The target is a DUF3617 family protein, or possibly one domain of it, from unclassified Alphaproteobacteria. Its binding site is formed mostly by strands and loops, with nonpolar side chains among polar and charged ones.

Target sequence: MRSFPLAIALAASLSGASFANAAQPAFVGTWGRDAAQCAVPQELQGAPMVFAKDRYDQHEAHCSFSKVSGKAPGWKISASCLVEGDRQAFDFRLSVHGEALTMTDEFGKQILKRCKSSAGN

Starting minibinder, 63 residues: MDEEVEELIEKLVEYMKARRKELGLNTPEEIDRLFKEIRPKIHIKYAPYYRYIRERLREEVLA

All structures and outcomes here are computed, with binding effects judged from modelled interfaces rather than measured. Each trial mutates the best binder so far, called the template, and is compared with it.

What do K41Q, I44L and Y50W do to the starting design?

Prediction: The variant ranks far lower and cannot be placed reliably on the target. In the template, loop residue Ile44 lies against the target's Phe90, Phe92 and Met103, while Tyr50 in helix 3 touches target Val83 and hydrogen-bonds to Gln88. The binder's Lys41 only grazes target Phe107. Reshaping the closely fitted side chains may be the problem, but the effects cannot be separated.

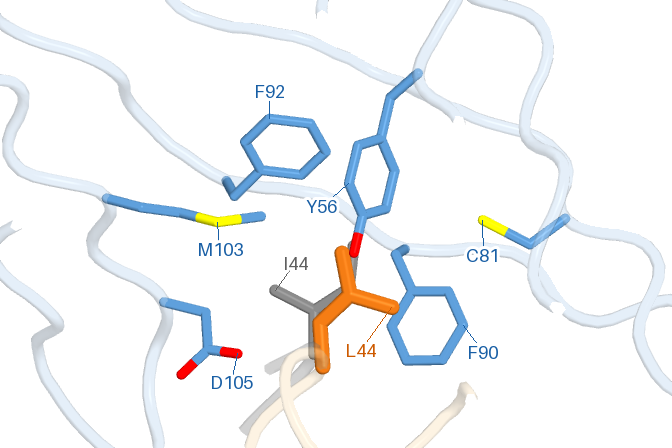
I44L near target Phe90, Phe92 and Met103, with the old side chain gray, the new one orange and target residues blue. Each close-up shows one of several predicted models, with close polar atoms joined by dashes; the text counts only contacts that most of the models share.

How does P48G fare in the binder's interface loop?

Prediction: It ranks higher and becomes the template. Proline rests against the target's Gln58 and Ala61, whereas glycine only brushes them and His59. Elsewhere, binder Pro40 gains contact with target Gln88, and binder Tyr49 hydrogen-bonds to target Gln37. Removing the rigid ring may let the loop settle more favorably.

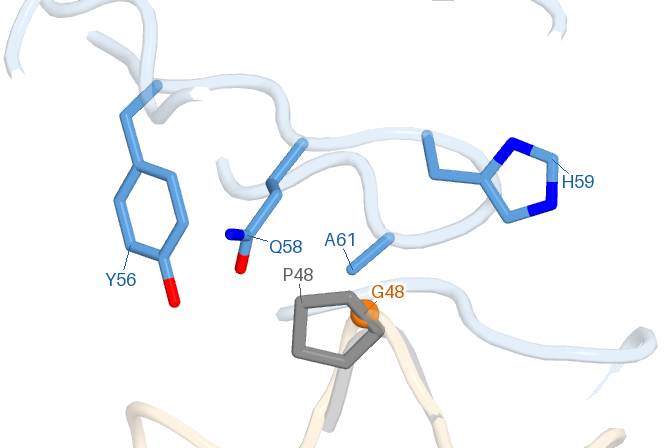
P48G beside target Gln58, His59 and Ala61.

What happens with K45I?

Prediction: This mutation is expected to reduce affinity greatly. Lys45, in the binder's loop, lies along target Gln110; isoleucine keeps that contact and adds Leu112, while other contacts shift. The contacts alone do not explain the drop, though a long, flexible, charged side chain may suit this polar edge better than a branched, nonpolar one.

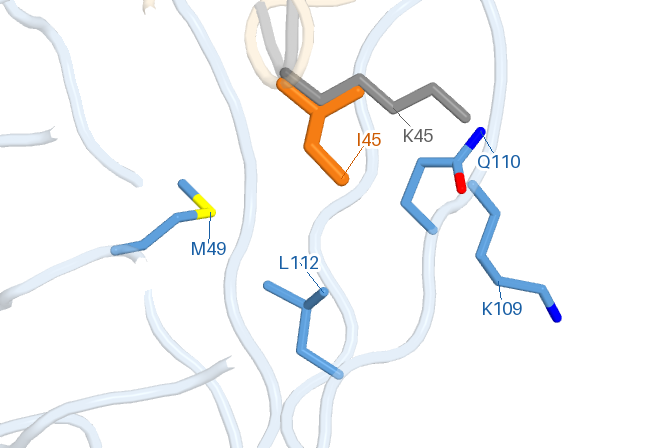
K45I with target Lys109, Gln110 and Leu112.

What is the effect of P40Y with R54K?

Prediction: The pair scores far below the template, with no dependable binding arrangement. The binder loses loop residue Pro40, which touches target Gln88, and Arg54 of helix 3, which forms a salt bridge with target Glu84. Tyrosine is much bulkier than proline, and lysine has less reach than arginine, so either could contribute.

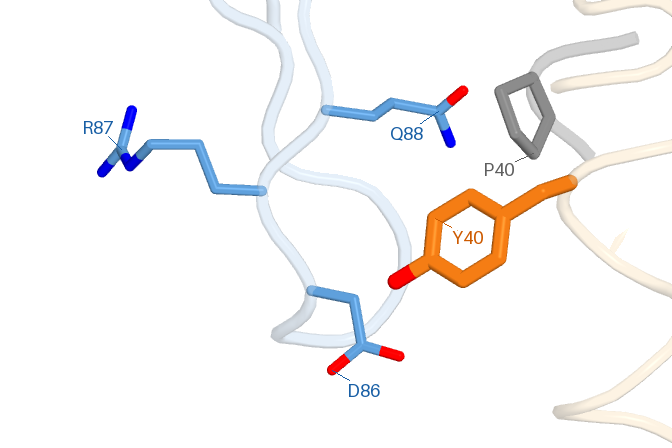
P40Y near target Asp86, Arg87 and Gln88.

How do K36M, K41H and H43S perform together?

Prediction: They come out ahead and are carried forward. In helix 2, Met36 replaces lysine's salt bridge to target Asp86 with simple contact. In the loop, His41 touches target Phe107 more lightly than lysine does. Ser43 gives up histidine's hydrogen bonds to the target backbone at Met103 and Gly108, but bonds to Asp105 and stays against Phe107.

The binder's Lys45 also gains a hydrogen bond to the backbone of target Lys109, while binder Arg39 loses its salt bridge to target Asp86 and binder Pro40 leaves target Gln88. The small serine may let the loop sit better, but no single mutation can take the credit.

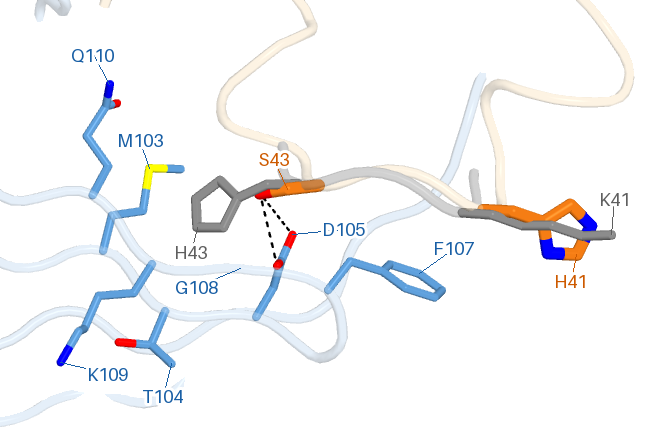
H43S and K41H near target Asp105, Phe107 and Lys109.

What follows from E4Q, M36Y and R54S?

Prediction: The combination ranks far lower. In helix 1, Glu4's faint contact with the target's Lys109 and Gln110 disappears with glutamine. Tyr36 lies against target Asp86 just as methionine does. Ser54, short and uncharged, loses the salt bridge to target Glu84, which is the clearest change and a plausible cause.

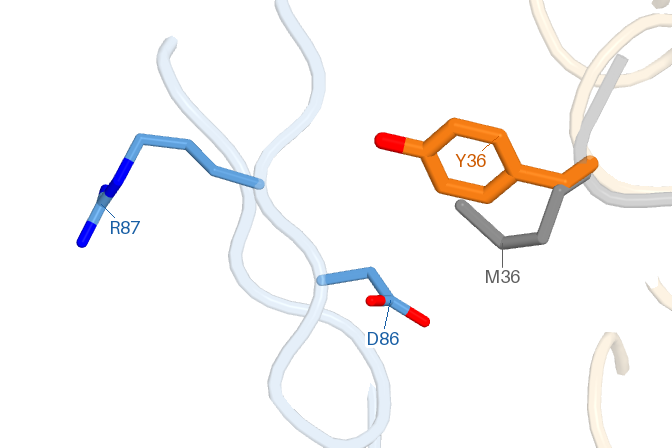
M36Y beside target Asp86 and Arg87.

Does Y46F make a difference?

Prediction: It is predicted to be harmless, ranking about level, and the template stays. Neither tyrosine nor phenylalanine at this binder loop position makes lasting contact with the target, so the hydroxyl group appears to matter little.

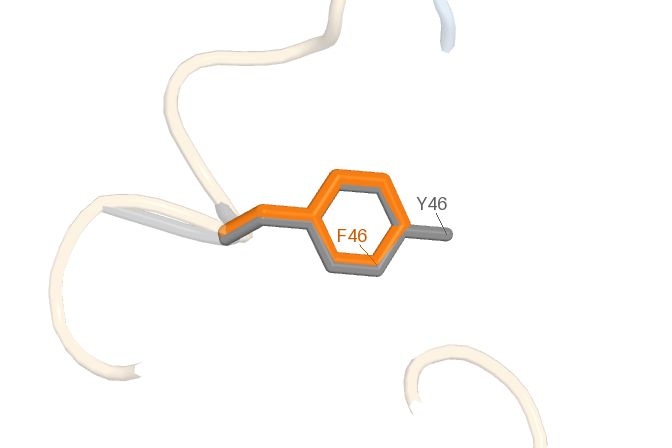
Y46F, with no target residue close enough to be drawn.

Where do E4Y, Y52F and R54K leave the design?

Prediction: They put it far behind, and its position on the target becomes uncertain. In the template, Glu4 skims the target's Lys109 and Gln110, Tyr52 in helix 3 leans on target Gln45, and Arg54 pairs with target Glu84. R54K again accompanies a large drop, but the new ring at position 4 or the missing hydroxyl at 52 could also matter.

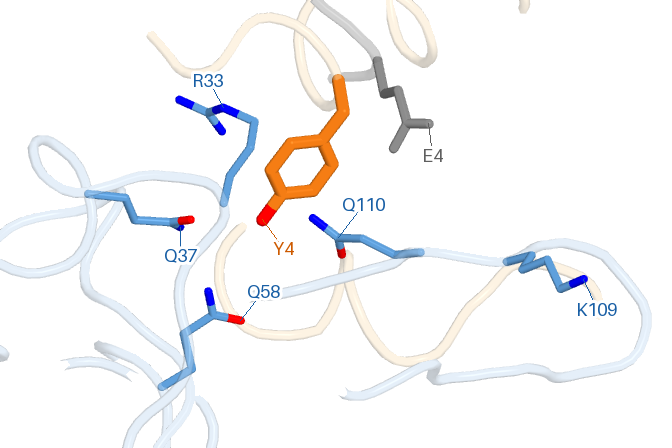
E4Y with target Arg33, Lys109 and Gln110.

What comes of S43P, I44F and R58K?

Prediction: These are expected to reduce affinity sharply, and no convincing complex emerges. The template's Ser43 and the backbone of its Ile44 hydrogen-bond to target Asp105, and the isoleucine side chain sits among the target's Tyr56, Phe90, Phe92 and Met103. Proline cannot donate a hydrogen bond and phenylalanine needs more room, so both may disturb this fit. The binder's Arg58, in helix 3, has no regular partner on the target.

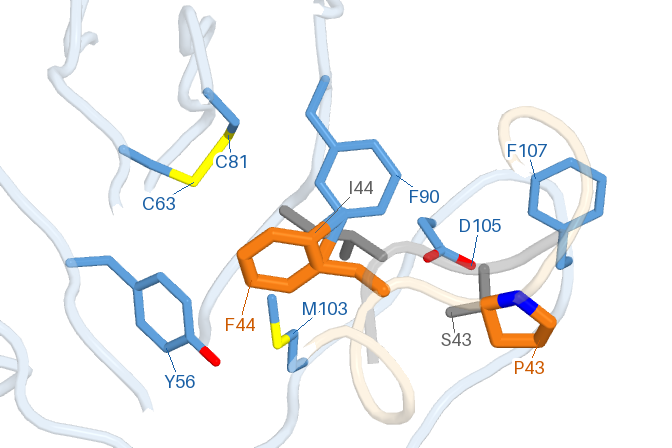
I44F and S43P near target Tyr56, Phe90, Met103 and Asp105.

How does the binder respond to I44K, R54Q and E55P?

Prediction: It scores far below the template, without a trustworthy placement. Lys44 would bring a charge into the target's nonpolar pocket, and Gln54 cannot form a salt bridge with target Glu84. The binder's Glu55 makes no sustained target contact, but proline there could distort helix 3. Any of these might account for the result.

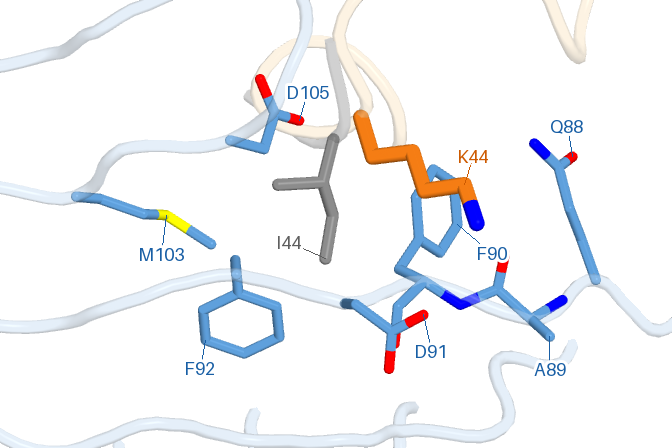
I44K near target Phe90, Phe92 and Met103, with the variant overlaid on the template's pose.

What about H41L with I44F?

Prediction: The pair ranks lower. Leu41, like histidine, only brushes target Phe107. Phe44 keeps isoleucine's pocket contacts and backbone bond, and also reaches target Cys63. Binder Arg39 regains its salt bridge to target Asp86, and binder Ala47 meets target Phe90. These additions do not explain the decline; the ring may fit less comfortably, though H41L could share responsibility.

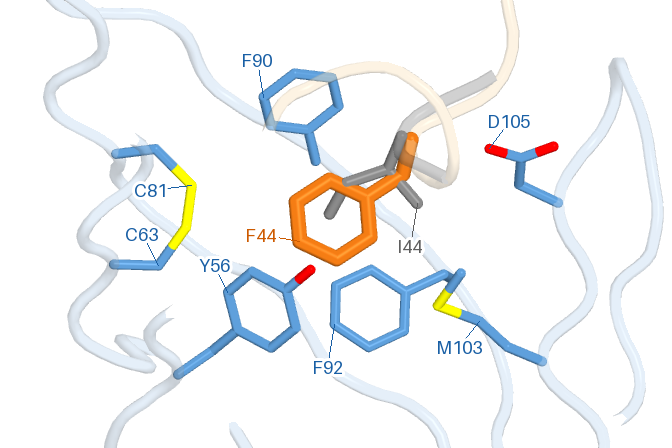
I44F among target Tyr56, Cys63, Phe90, Phe92 and Met103.

How do K11R and A47V compare with the template?

Prediction: They are expected to enhance affinity, and both enter the template. Position 11, in helix 1, stays clear of the target with either side chain. In the loop, Ala47 only grazes the target's Ala61 and Val83, whereas valine nestles against Ala61 and Phe90. Filling this nonpolar space is the likelier source of the gain, although valine is not tested alone.

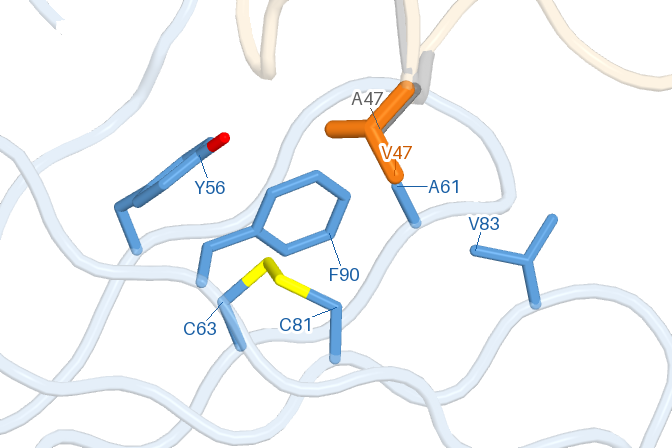
A47V near target Ala61, Val83 and Phe90.

What do R39F and K45M bring?

Prediction: They are predicted to be very harmful, leaving the binding mode unresolved. In the template, Arg39 of helix 2 hydrogen-bonds to target Gln88, and Lys45 bonds to the backbone of target Lys109 while lying along Gln110. Both replacements are nonpolar and lack side-chain hydrogen-bond donors, which probably suits these polar surroundings poorly.

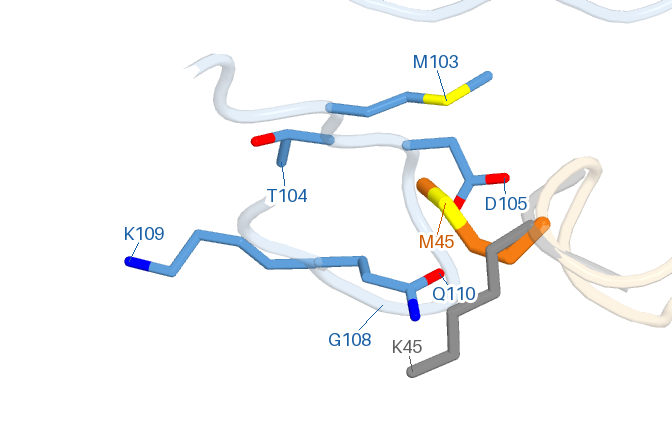
K45M near target Gly108, Lys109 and Gln110.

What is the result of R39Y, R51K and R54A?

Prediction: The variant comes out far behind. Tyr39 trades arginine's hydrogen bonding with target Gln88 for a bond to Asp86 and contact with Gln88 and Phe90. In helix 3, Lys51 loses arginine's salt bridge to target Glu60, and Ala54 loses the one to target Glu84. The template's hydrogen bonds from the Gly48 backbone to target Gln45 and from Tyr50 to target Gln88 also vanish. New nonpolar contact apparently cannot replace this polar network.

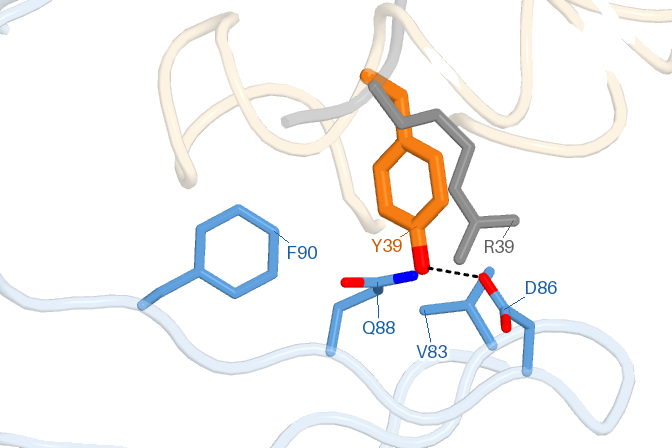
R39Y with target Asp86, Gln88 and Phe90.

What does R54N do by itself?

Prediction: It scores below the template. Asparagine is shorter than arginine and neutral, and the salt bridge to target Glu84 goes with nothing in its place. This isolates a cost of replacing the binder's Arg54, and suggests that companion mutations may add to the larger drops in earlier trials.

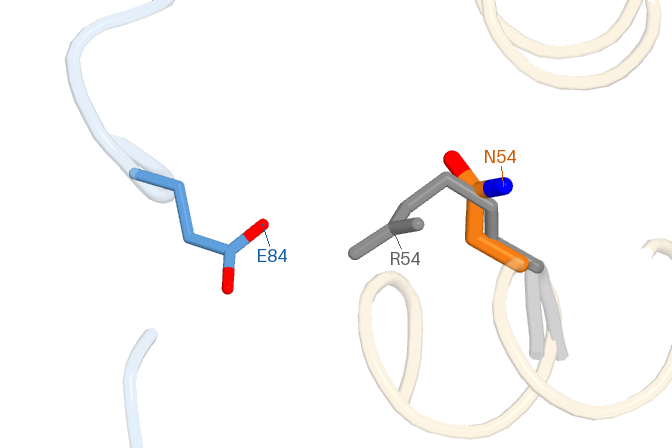
R54N and target Glu84.

How does Y50L turn out?

Prediction: It ranks far lower, and the binder adopts a different pose. Tyr50 combines a ring against target Val83 with a hydrogen bond to Gln88, whereas Leu50 ends up against target Phe107. Tyrosine's particular shape and hydroxyl probably help orient helix 3, which also fits the poor showing of the Y50W combination.

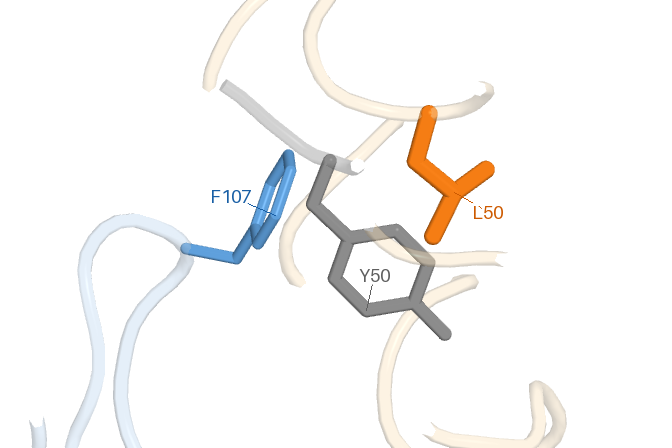
Y50L near target Phe107, with the template overlaid on the variant's pose.

What happens when V47L joins R54M?

Prediction: A large loss of affinity is expected. Leu47 keeps valine's contacts and extends to the target's Cys81 and Val83, and binder Arg39 pairs with target Asp86. However, Met54 loses the salt bridge to target Glu84, and the hydrogen bonds from binder Gly48 and Tyr50 disappear. Leucine may push its neighbors out of place, compounding the lost charge.

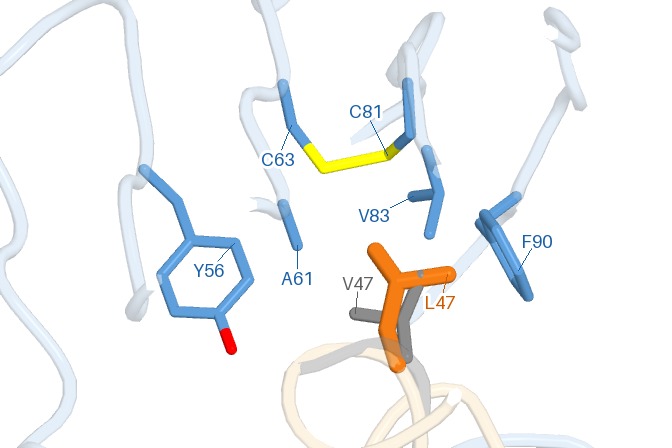
V47L among target Ala61, Cys81, Val83 and Phe90.

The best design overall carries K11R, K36M, K41H, H43S, A47V and P48G. It ranks far higher than the start, and its interface is modelled with confidence.

Final sequence: MDEEVEELIERLVEYMKARRKELGLNTPEEIDRLFMEIRPHISIKYVGYYRYIRERLREEVLA

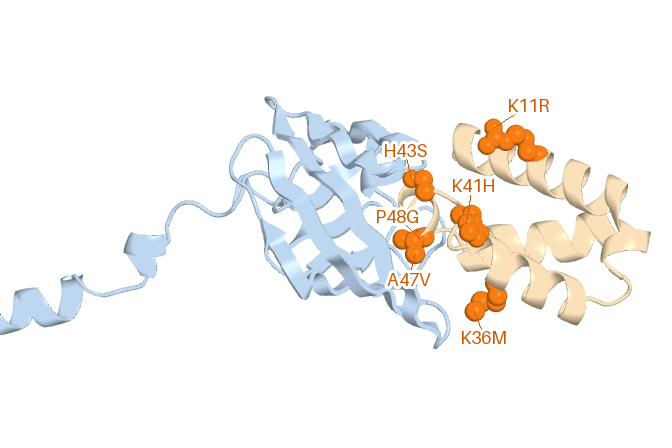
The whole final complex, with the target pale blue, the binder pale orange and side chains that differ from the start as orange spheres.

What does this target want from a binder?

The predictions favor compact, branched nonpolar side chains in the central loop: Ile44 against the target's Tyr56, Phe90, Phe92 and Met103, and Val47 against its Ala61 and Phe90. Nearby, they favor glycine at 48, Lys45 along target Lys109 and Gln110, and, as part of a combination, a small serine at 43 bonding to target Asp105.

Around this core, they favor polar partners: Arg39 and Tyr50 for target Gln88, Arg51 for target Glu60, and Arg54 for target Glu84. The binder's Asp2, Tyr49 and Tyr52 also meet the target's Arg33, Gln37 and Gln45, respectively, though their individual value is untested.

The predictions argue most directly against isoleucine at 45, leucine at 50 and giving up Arg54. Bulkier residues at 44 or 47 and aromatic rings at 39 also look unfavorable, on evidence from combined mutations. Extra contacts alone are a poor guide, since several variants touch additional target residues and still rank lower.